Designing a minibinder against a DUF35 domain-containing protein

A protein surface built from strands and loops poses a mixed chemical problem. Its nonpolar side chains offer surface to bury, while its backbone groups, hydroxyls and charges need new partners wherever a binder displaces their water. The site considered here, on a DUF35 domain-containing protein from Actinomycetota, has all of these features, and the binder is a helical miniprotein of 64 residues. Every structure and binding outcome described here is computed, not measured.

Target sequence: MPIPIVNYLALDPQPHLVAQQCTACKAKVFGRHNACPNCFALDFTEVDVPTTGVLKTFTIVHHDAKGVPVPYCAAVIDCGGMTVMGNIIGVDPDPEIITRGMEVQLKTYSLGNDAEGVEAIGFGFEPV

Starting binder sequence: SEREELIEKHLDEIREQVRRQPGLPEEDLREDAELHVRIVYAQEFPGDEDAERRMMREAEEIVN

Folding the sequences together gives this model.
């Protein structure tokens, strides 16, 4: 069974991100929190994050750790009012192609298998 | 040093990205540059707070 690389990536029924929403102030965060980082209330509900979003901020990285393919486009995406970080995939990492304000969609991809054959699944954002 | 050379390479990448987007508002350029520094800190200089502060300061100067 494939395993998502982060706890907030759900693969079923379709790949999507899951946020925790504070019931008091409605702030949305990823991951487990004992208290809301915005207002310190204690109660959260799970909410699905839209799988499409708008590109807000990006940069193209040409140097990175050994074994990391470069260049790549790191980005900040506004998904229905929630900020999500992820790479832009499916196009060349080129500021003449990637534009602020463009619509992108969540896509998953394999990160390979471990020695026991367990597949790891990552995500990025592809222009619509 | 190798550390100094790598920092300068990333600052040059930020300079080039700013130069290639001459019509972009300063605030957008700043956000892009700050994102670049955060990525580089996490991947190349984890825990090296002096490198992060230096790159953040110099990125601001590049944009301003």
């Amino acid at each position: 069974m494939p395993i998502p690389i982060v706890n907030y990536l759900a693969l079923d029924p379709q790949p999507h991100l899951v946020a925790q929403q504070c019931t008091a102030c409605k702030a949305k965060v990823f991951g487990r929190h004992n208290a809301c980082p915005n207002c310190f209330a204690l109660d959260f509900t799970e909410v699905d994050v839209p799988t499409t979003g708008v590109l807000k901020t990006f940069t193209i990285v040409h140097h990175d750790a050994k074994g990391v393919p470069v260049p790549y486009c790191a980005a900040v995406i506004d998904c229905g009012g929630m900020t999500v970080m992820g790479n832009i995939i499916g196009v060349d990492p080129d500021p003449e192609i990637i534009t602020r304000g463009m619509e992108v969609q969540l896509k998953t991809y394999s990160l390979g298998n471990d020695a026991e054959g367990v597949e790891a699944i990552g995500f990025g954002f592809e222009p619509v | 040093s190798e550390r100094e050379e790598l920092i300068e390479k990333h600052l040059d990448e930020i300079r080039e990205q700013v130069r290639r987007q001459p019509g972009l508002p300063e605030e957008d350029l700043r956000e892009d540059a700050e994102l670049h520094v955060r990525i580089v800190y996490a991947q190349e200089f984890p825990g090296d707070e002096d490198a992060e502060r230096r790159m953040m300061r110099e990125a601001e100067e590049i944009v301003n």

In the starting model, the binder's second helix lies across the target's strands, with binder L35 and H36 near target T59. From the first helix, binder E13 and Q17 reach the target's backbone. Target loops flank the site, presenting H62, H63 and D64 on one side and R100 on the other. Each trial makes one or more substitutions in the working design, meaning the best binder so far, and is judged against it.

Trial 1 makes Q43H, and predicted affinity is higher. The glutamine, on the second helix, rests against target D64 and hydrogen bonds to target Y72. Histidine stays against D64 and now hydrogen bonds to it instead. An imidazole NH is a good donor for a carboxylate, which may account for the gain. Q43H enters the working design.

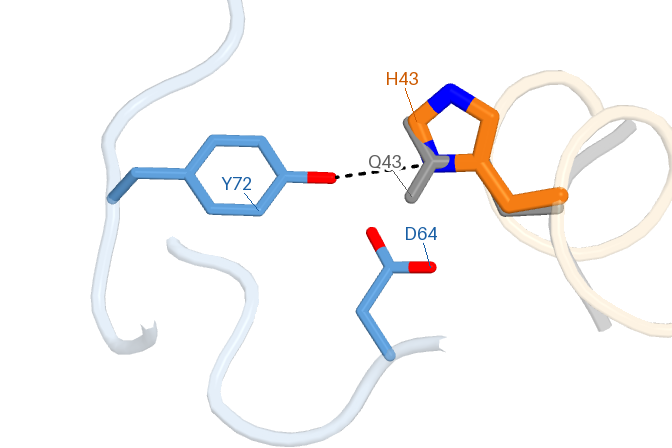
Q43H beside target D64 and Y72, with the old side chain in gray, the new one in orange and target residues in blue. Here and below, any dashes link polar atoms that lie close in one sampled model; some don't hold up in repeat predictions, and the text doesn't count them.

Trial 2 tries R38S, which underperforms in silico by a wide margin. The arginine, on the second helix, only grazes target M85, yet with serine the binder cannot be placed reliably on the target. So slight a contact does not explain so large a loss. The binder keeps R38.

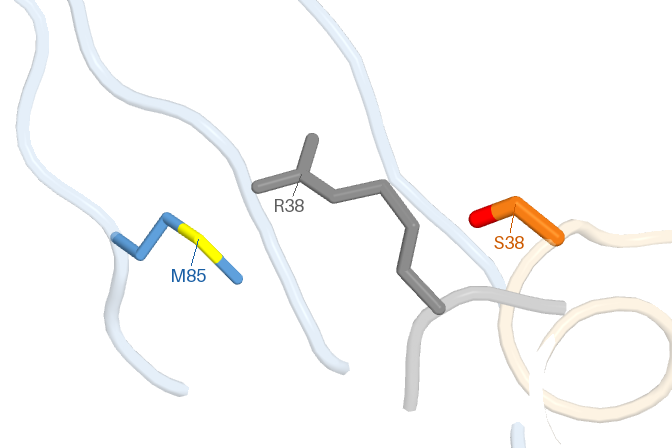
R38S near target M85, with the variant overlaid on the earlier design's pose.

With E31M in trial 3, predicted affinity is essentially unchanged. The second-helix glutamate hydrogen bonds to target T57, whereas methionine merely brushes that residue. The bond seems to be worth little, as is common when water can satisfy both partners. The substitution is not adopted here.

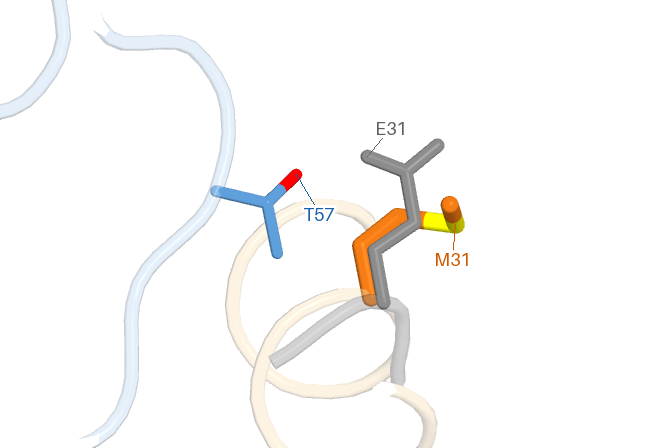
E31M beside target T57.

Trial 4 combines E13K and R20Q on the first helix, and predicted affinity is far lower. Binder E13 lies against target H62 and H63, hydrogen bonding to their backbone and to the H63 side chain. Binder R20 forms salt bridges with target D94 and E96 and touches target P95. The variant has no dependable bound structure. Either substitution could disrupt polar pairing, and this trial cannot separate them. Both are discarded.

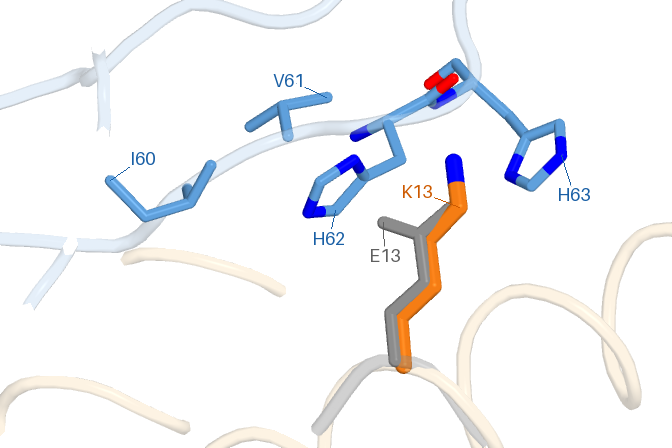
E13K overlaid on the earlier design's pose, with target I60, V61, H62 and H63.

Trial 5 tests E13A, and the variant underperforms in silico. Alanine makes no lasting contact with the target, so the glutamate's hydrogen bonds to target H62 and H63 disappear. A new contact between binder L24 and target R100 does not compensate. The carboxylate appears valuable as an acceptor for this loop's NH groups, and E13 stays.

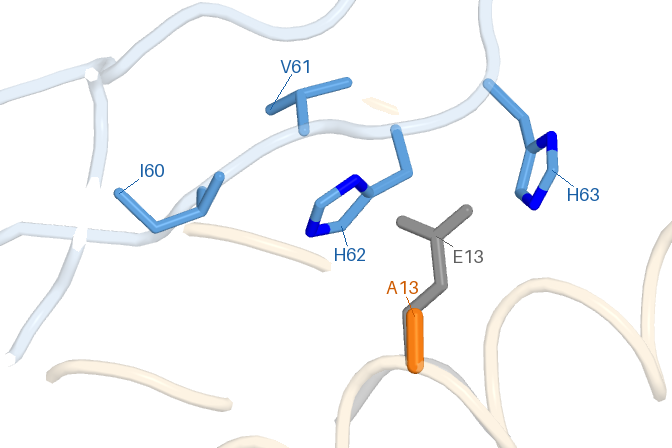
E13A alongside the target segment from I60 to H63.

Predicted affinity falls sharply with Q17I in trial 6. This first-helix glutamine hydrogen bonds to target T59 and the backbone of target I60, while isoleucine has no polar group and only skims T59. Elsewhere, binder D28 loses its salt bridge to target R100 and binder D32 loses its packing against target F58, although binder L24 gains contact with R100. These wider changes suggest that the amide helps position the binder along the strand. Q17 is retained.

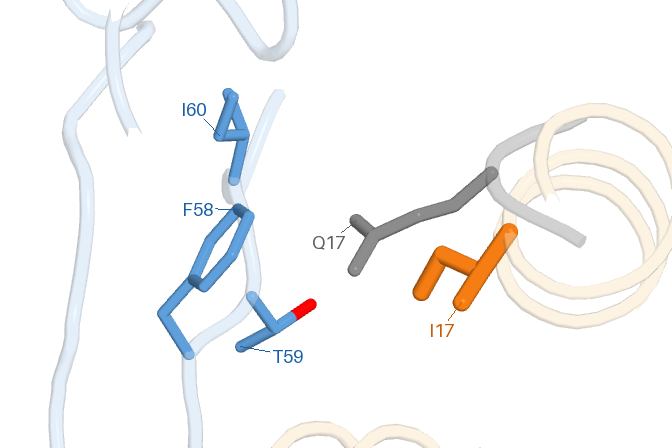
Q17I with target F58, T59 and I60.

Trial 7 pairs E26R with E31M and performs about as well in silico as the working design. Position 26, on the second helix, has no persistent target contact with either charge, which probably explains its tolerance. Methionine at 31 again exchanges the hydrogen bond to target T57 for a glancing touch. The working design stands.

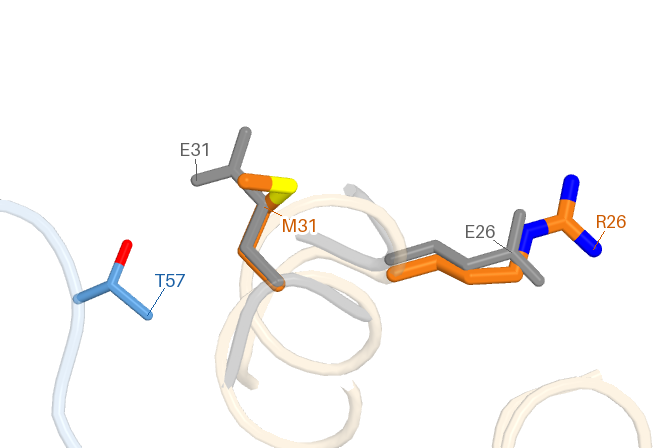
E31M and E26R, shown with target T57.

In trial 8, E31M together with I39V outperforms the working design in silico. Binder M31 gives up the glutamate's hydrogen bond and only brushes target T57. Farther along the second helix, I39 sits against target V61 and A74, whereas the smaller valine meets target Y72. Binder L24 also gains contact with target R100. Because E31M alone is neutral, the gain probably comes from I39V or from the combination, perhaps because a shorter side chain lets the helix settle more comfortably. Both substitutions are carried forward.

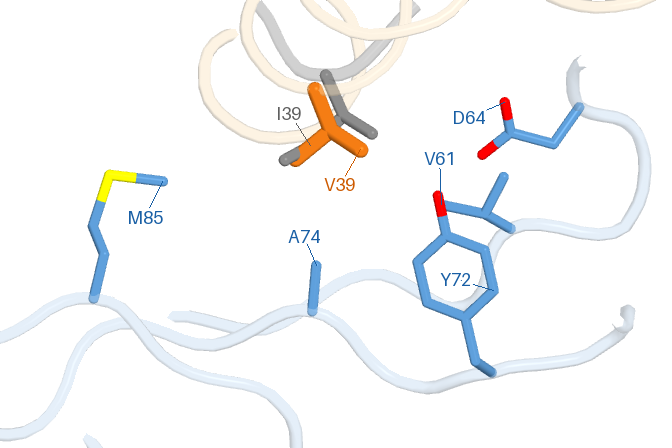
I39V among target V61, D64, Y72, A74 and M85.

Trial 9 introduces V39P, and predicted affinity is much lower. Valine contacts target Y72, but the proline variant yields no trustworthy binding arrangement. Proline lacks the backbone NH that a helix needs and crowds the preceding turn, so distortion of the second helix is a likely cause. V39 remains.

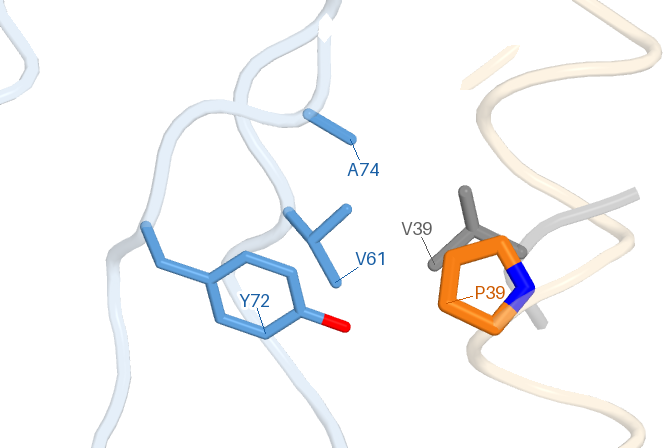
V39P with target V61, Y72 and A74.

E13K and H43N, made together in trial 10, underperform heavily in silico. In the working design, E13 holds target H62 and H63, while H43 lies against target D64 and by now hydrogen bonds to both D64 and target Y72. Lysine cannot accept hydrogen bonds as glutamate does, and asparagine has less reach than histidine. The variant's placement is too uncertain to show what each contributes, and neither is kept.

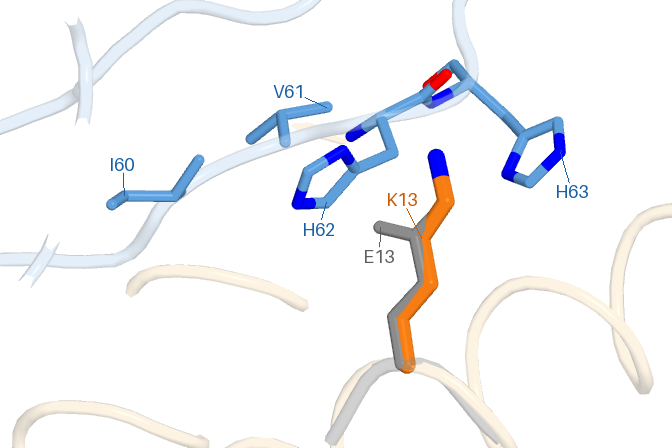
E13K near target I60 through H63, superimposed on the earlier design's pose.

Trial 11 makes Q21F and L35Y, giving a far lower predicted affinity. Binder Q21 sits in a loop and hardly reaches target R100, whereas L35 nestles among target T57, F58, T59, A75 and V76. No convincing complex emerges for the variant. Tyrosine may be too bulky for the space that leucine fills, though an effect of the phenylalanine cannot be excluded. Both are dropped.

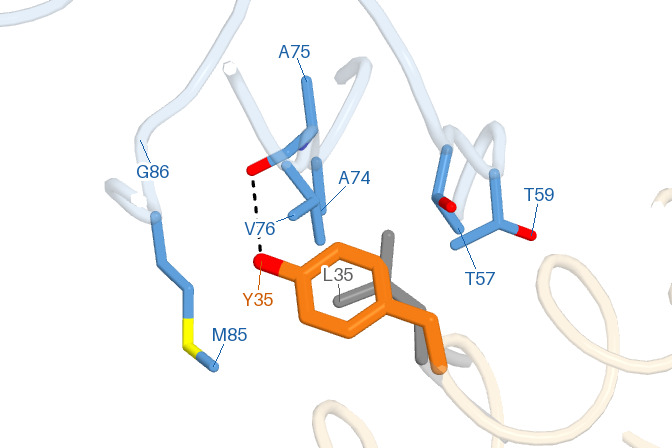
L35Y among target T57, T59, A74, A75, V76, M85 and G86.

Trial 12 takes E13K alone, and it underperforms severely in silico. The glutamate's bonds to target H62 and H63 give way to an unresolved binding mode. E13K is thus enough to produce a loss like those in trials 4 and 10, which leaves the effects of R20Q and H43N unknown. Lysine may cost more than alanine because it both removes an acceptor and brings a positive donor toward the loop's own donors. The glutamate stays.

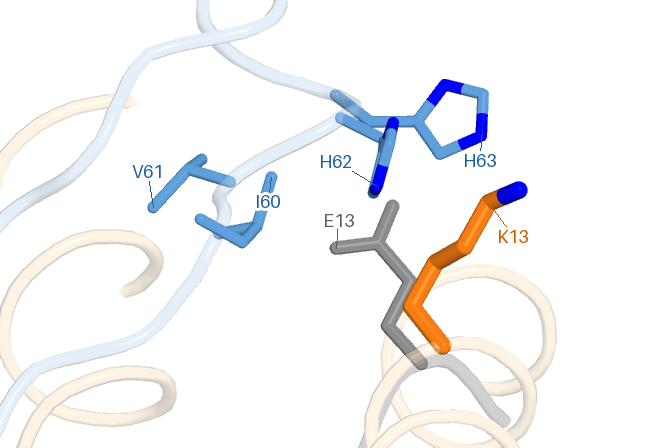
E13K with target I60, V61, H62 and H63.

For E13R in trial 13, predicted affinity is again far lower. Arginine replaces the group that binds target H62 and H63, and the binder finds no well-defined position. Like lysine, arginine is long, positive and a hydrogen bond donor, which supports the inference that this loop needs an acceptor. The working design is unchanged.

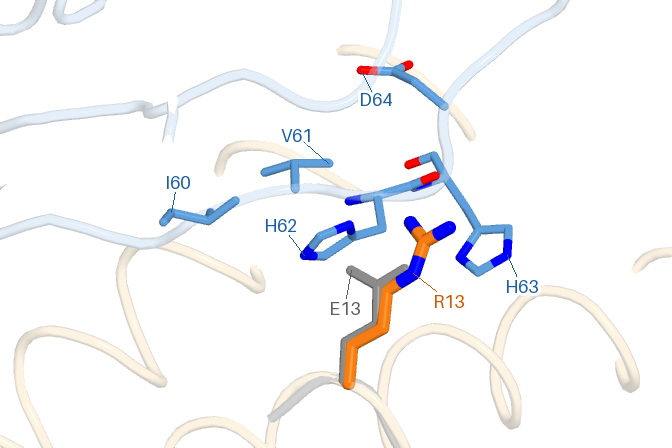
E13R overlaid on the earlier design's pose, beside target I60 through D64.

Trial 14 combines K9W with L35V and greatly underperforms in silico. Binder K9, on the first helix, leans on target H63, and L35 covers the patch formed by target T57, F58, T59, A75 and V76. The variant cannot be modelled in place with confidence. Valine is shorter than leucine and less suited to a helix, so it may underfill the patch, but the large tryptophan could also interfere. Neither is adopted.

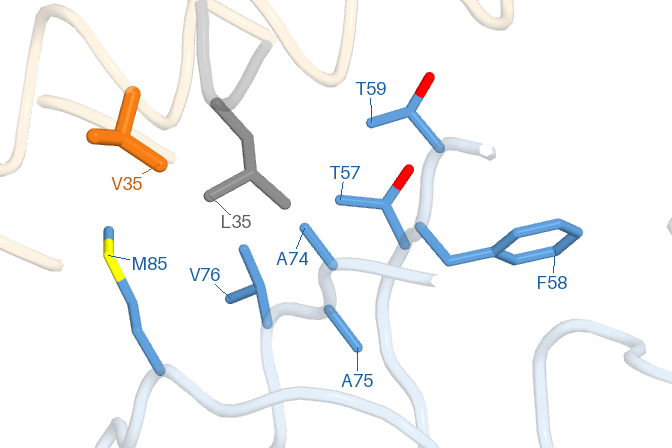
L35V facing target T57, F58, T59, A74, A75, V76 and M85.

R38N, in trial 15, leaves predicted affinity about level. Neither arginine nor asparagine makes a sustained target contact in this design. Arginine therefore seems dispensable here, and the loss with serine in an earlier working design remains unexplained. With no gain on offer, R38 is kept.

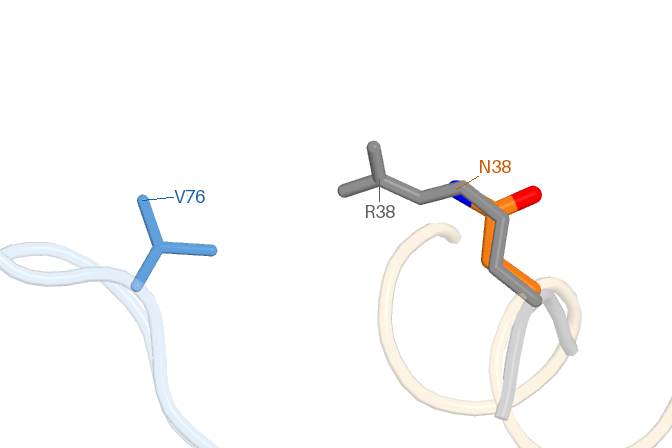
R38N near target V76.

Trial 16 makes D32A, which outperforms the working design in silico. The second-helix aspartate touches target F58, hydrogen bonds to its backbone and forms a salt bridge with target R100. Alanine gives these up and hydrogen bonds through its own backbone to target T57. Binder Q17 now rests against target I60 and binder M31 against T57, while binder V39 loses contact with target Y72. One reading is that stripping water from the carboxylate costs more than its bonds repay, and that a small residue lets the helix fit the strand more closely. D32A is carried forward.

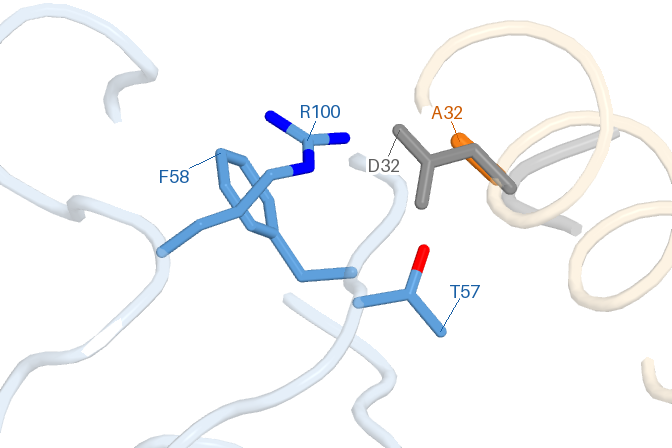
D32A with target T57, F58 and R100.

In trial 17, A32G is on a par with the working design in silico. Glycine preserves the backbone hydrogen bond to target T57. This suggests that the preceding gain comes from removing aspartate, with little owed to alanine's methyl group. A32 stays.

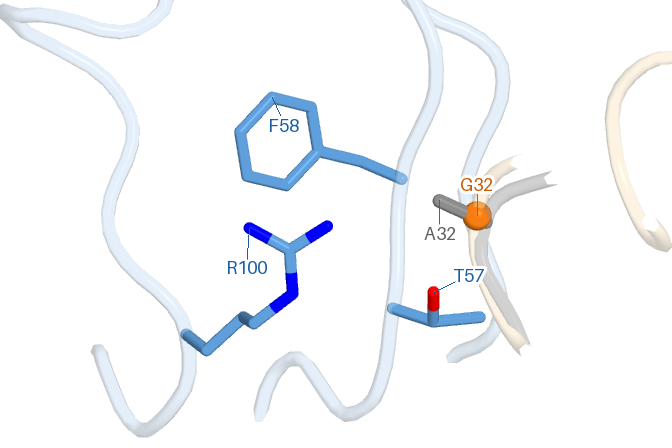
A32G with target T57, F58 and R100.

Trial 18 makes K9M and E26R, and predicted affinity holds steady. Methionine lies against target H63 as lysine does, suggesting that a long, flexible chain serves with or without a charge. Binder position 26 again makes no lasting contact. Neither substitution is taken up.

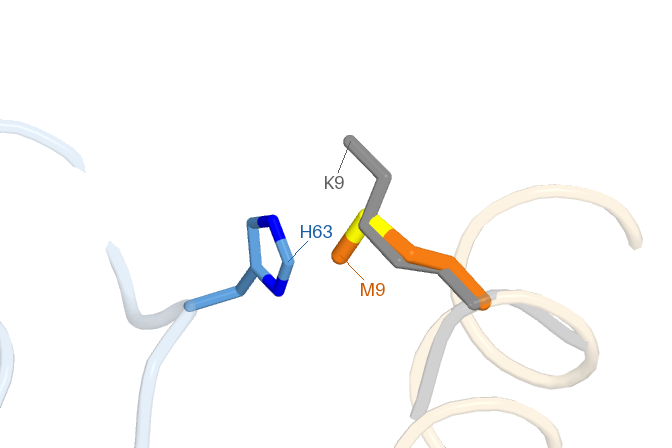
K9M beside target H63.

The best design overall carries E31M, D32A, I39V and Q43H. It far outperforms the starting binder in silico, and its interface is predicted with confidence.

Final binder sequence: SEREELIEKHLDEIREQVRRQPGLPEEDLRMAAELHVRVVYAHEFPGDEDAERRMMREAEEIVN

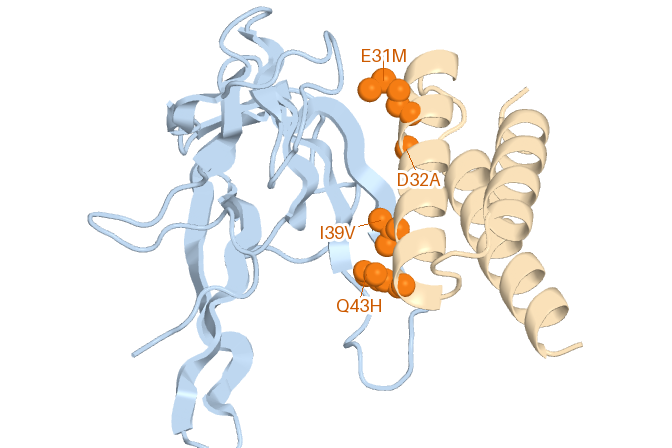
The final complex, with the target in pale blue, the binder in pale orange and the side chains that differ from the start as orange spheres.

Against this target, the predictions favor a nonpolar center flanked by well-matched polar groups. At the center, binder L35 covers target T57, F58, T59, A75, V76 and M85, while binder H36, which is never varied, bonds to T59 and touches target V61. On the first helix, they favor glutamate at 13 to accept hydrogen bonds from target H62 and H63, and glutamine at 17 to pair with target T59 and the I60 backbone. On the second helix, they favor histidine at 43 toward target D64 and Y72, a small uncharged residue at 32, and valine at 39, at least alongside methionine at 31.

The predictions argue against a positive charge at binder position 13, isoleucine at 17, proline at 39 and, for unclear reasons, serine at 38. Leucine is the safest choice at 35, although its replacements are tested only alongside other substitutions. Methionine at 9, arginine at 26 and asparagine at 38 appear to be tolerated without raising predicted affinity.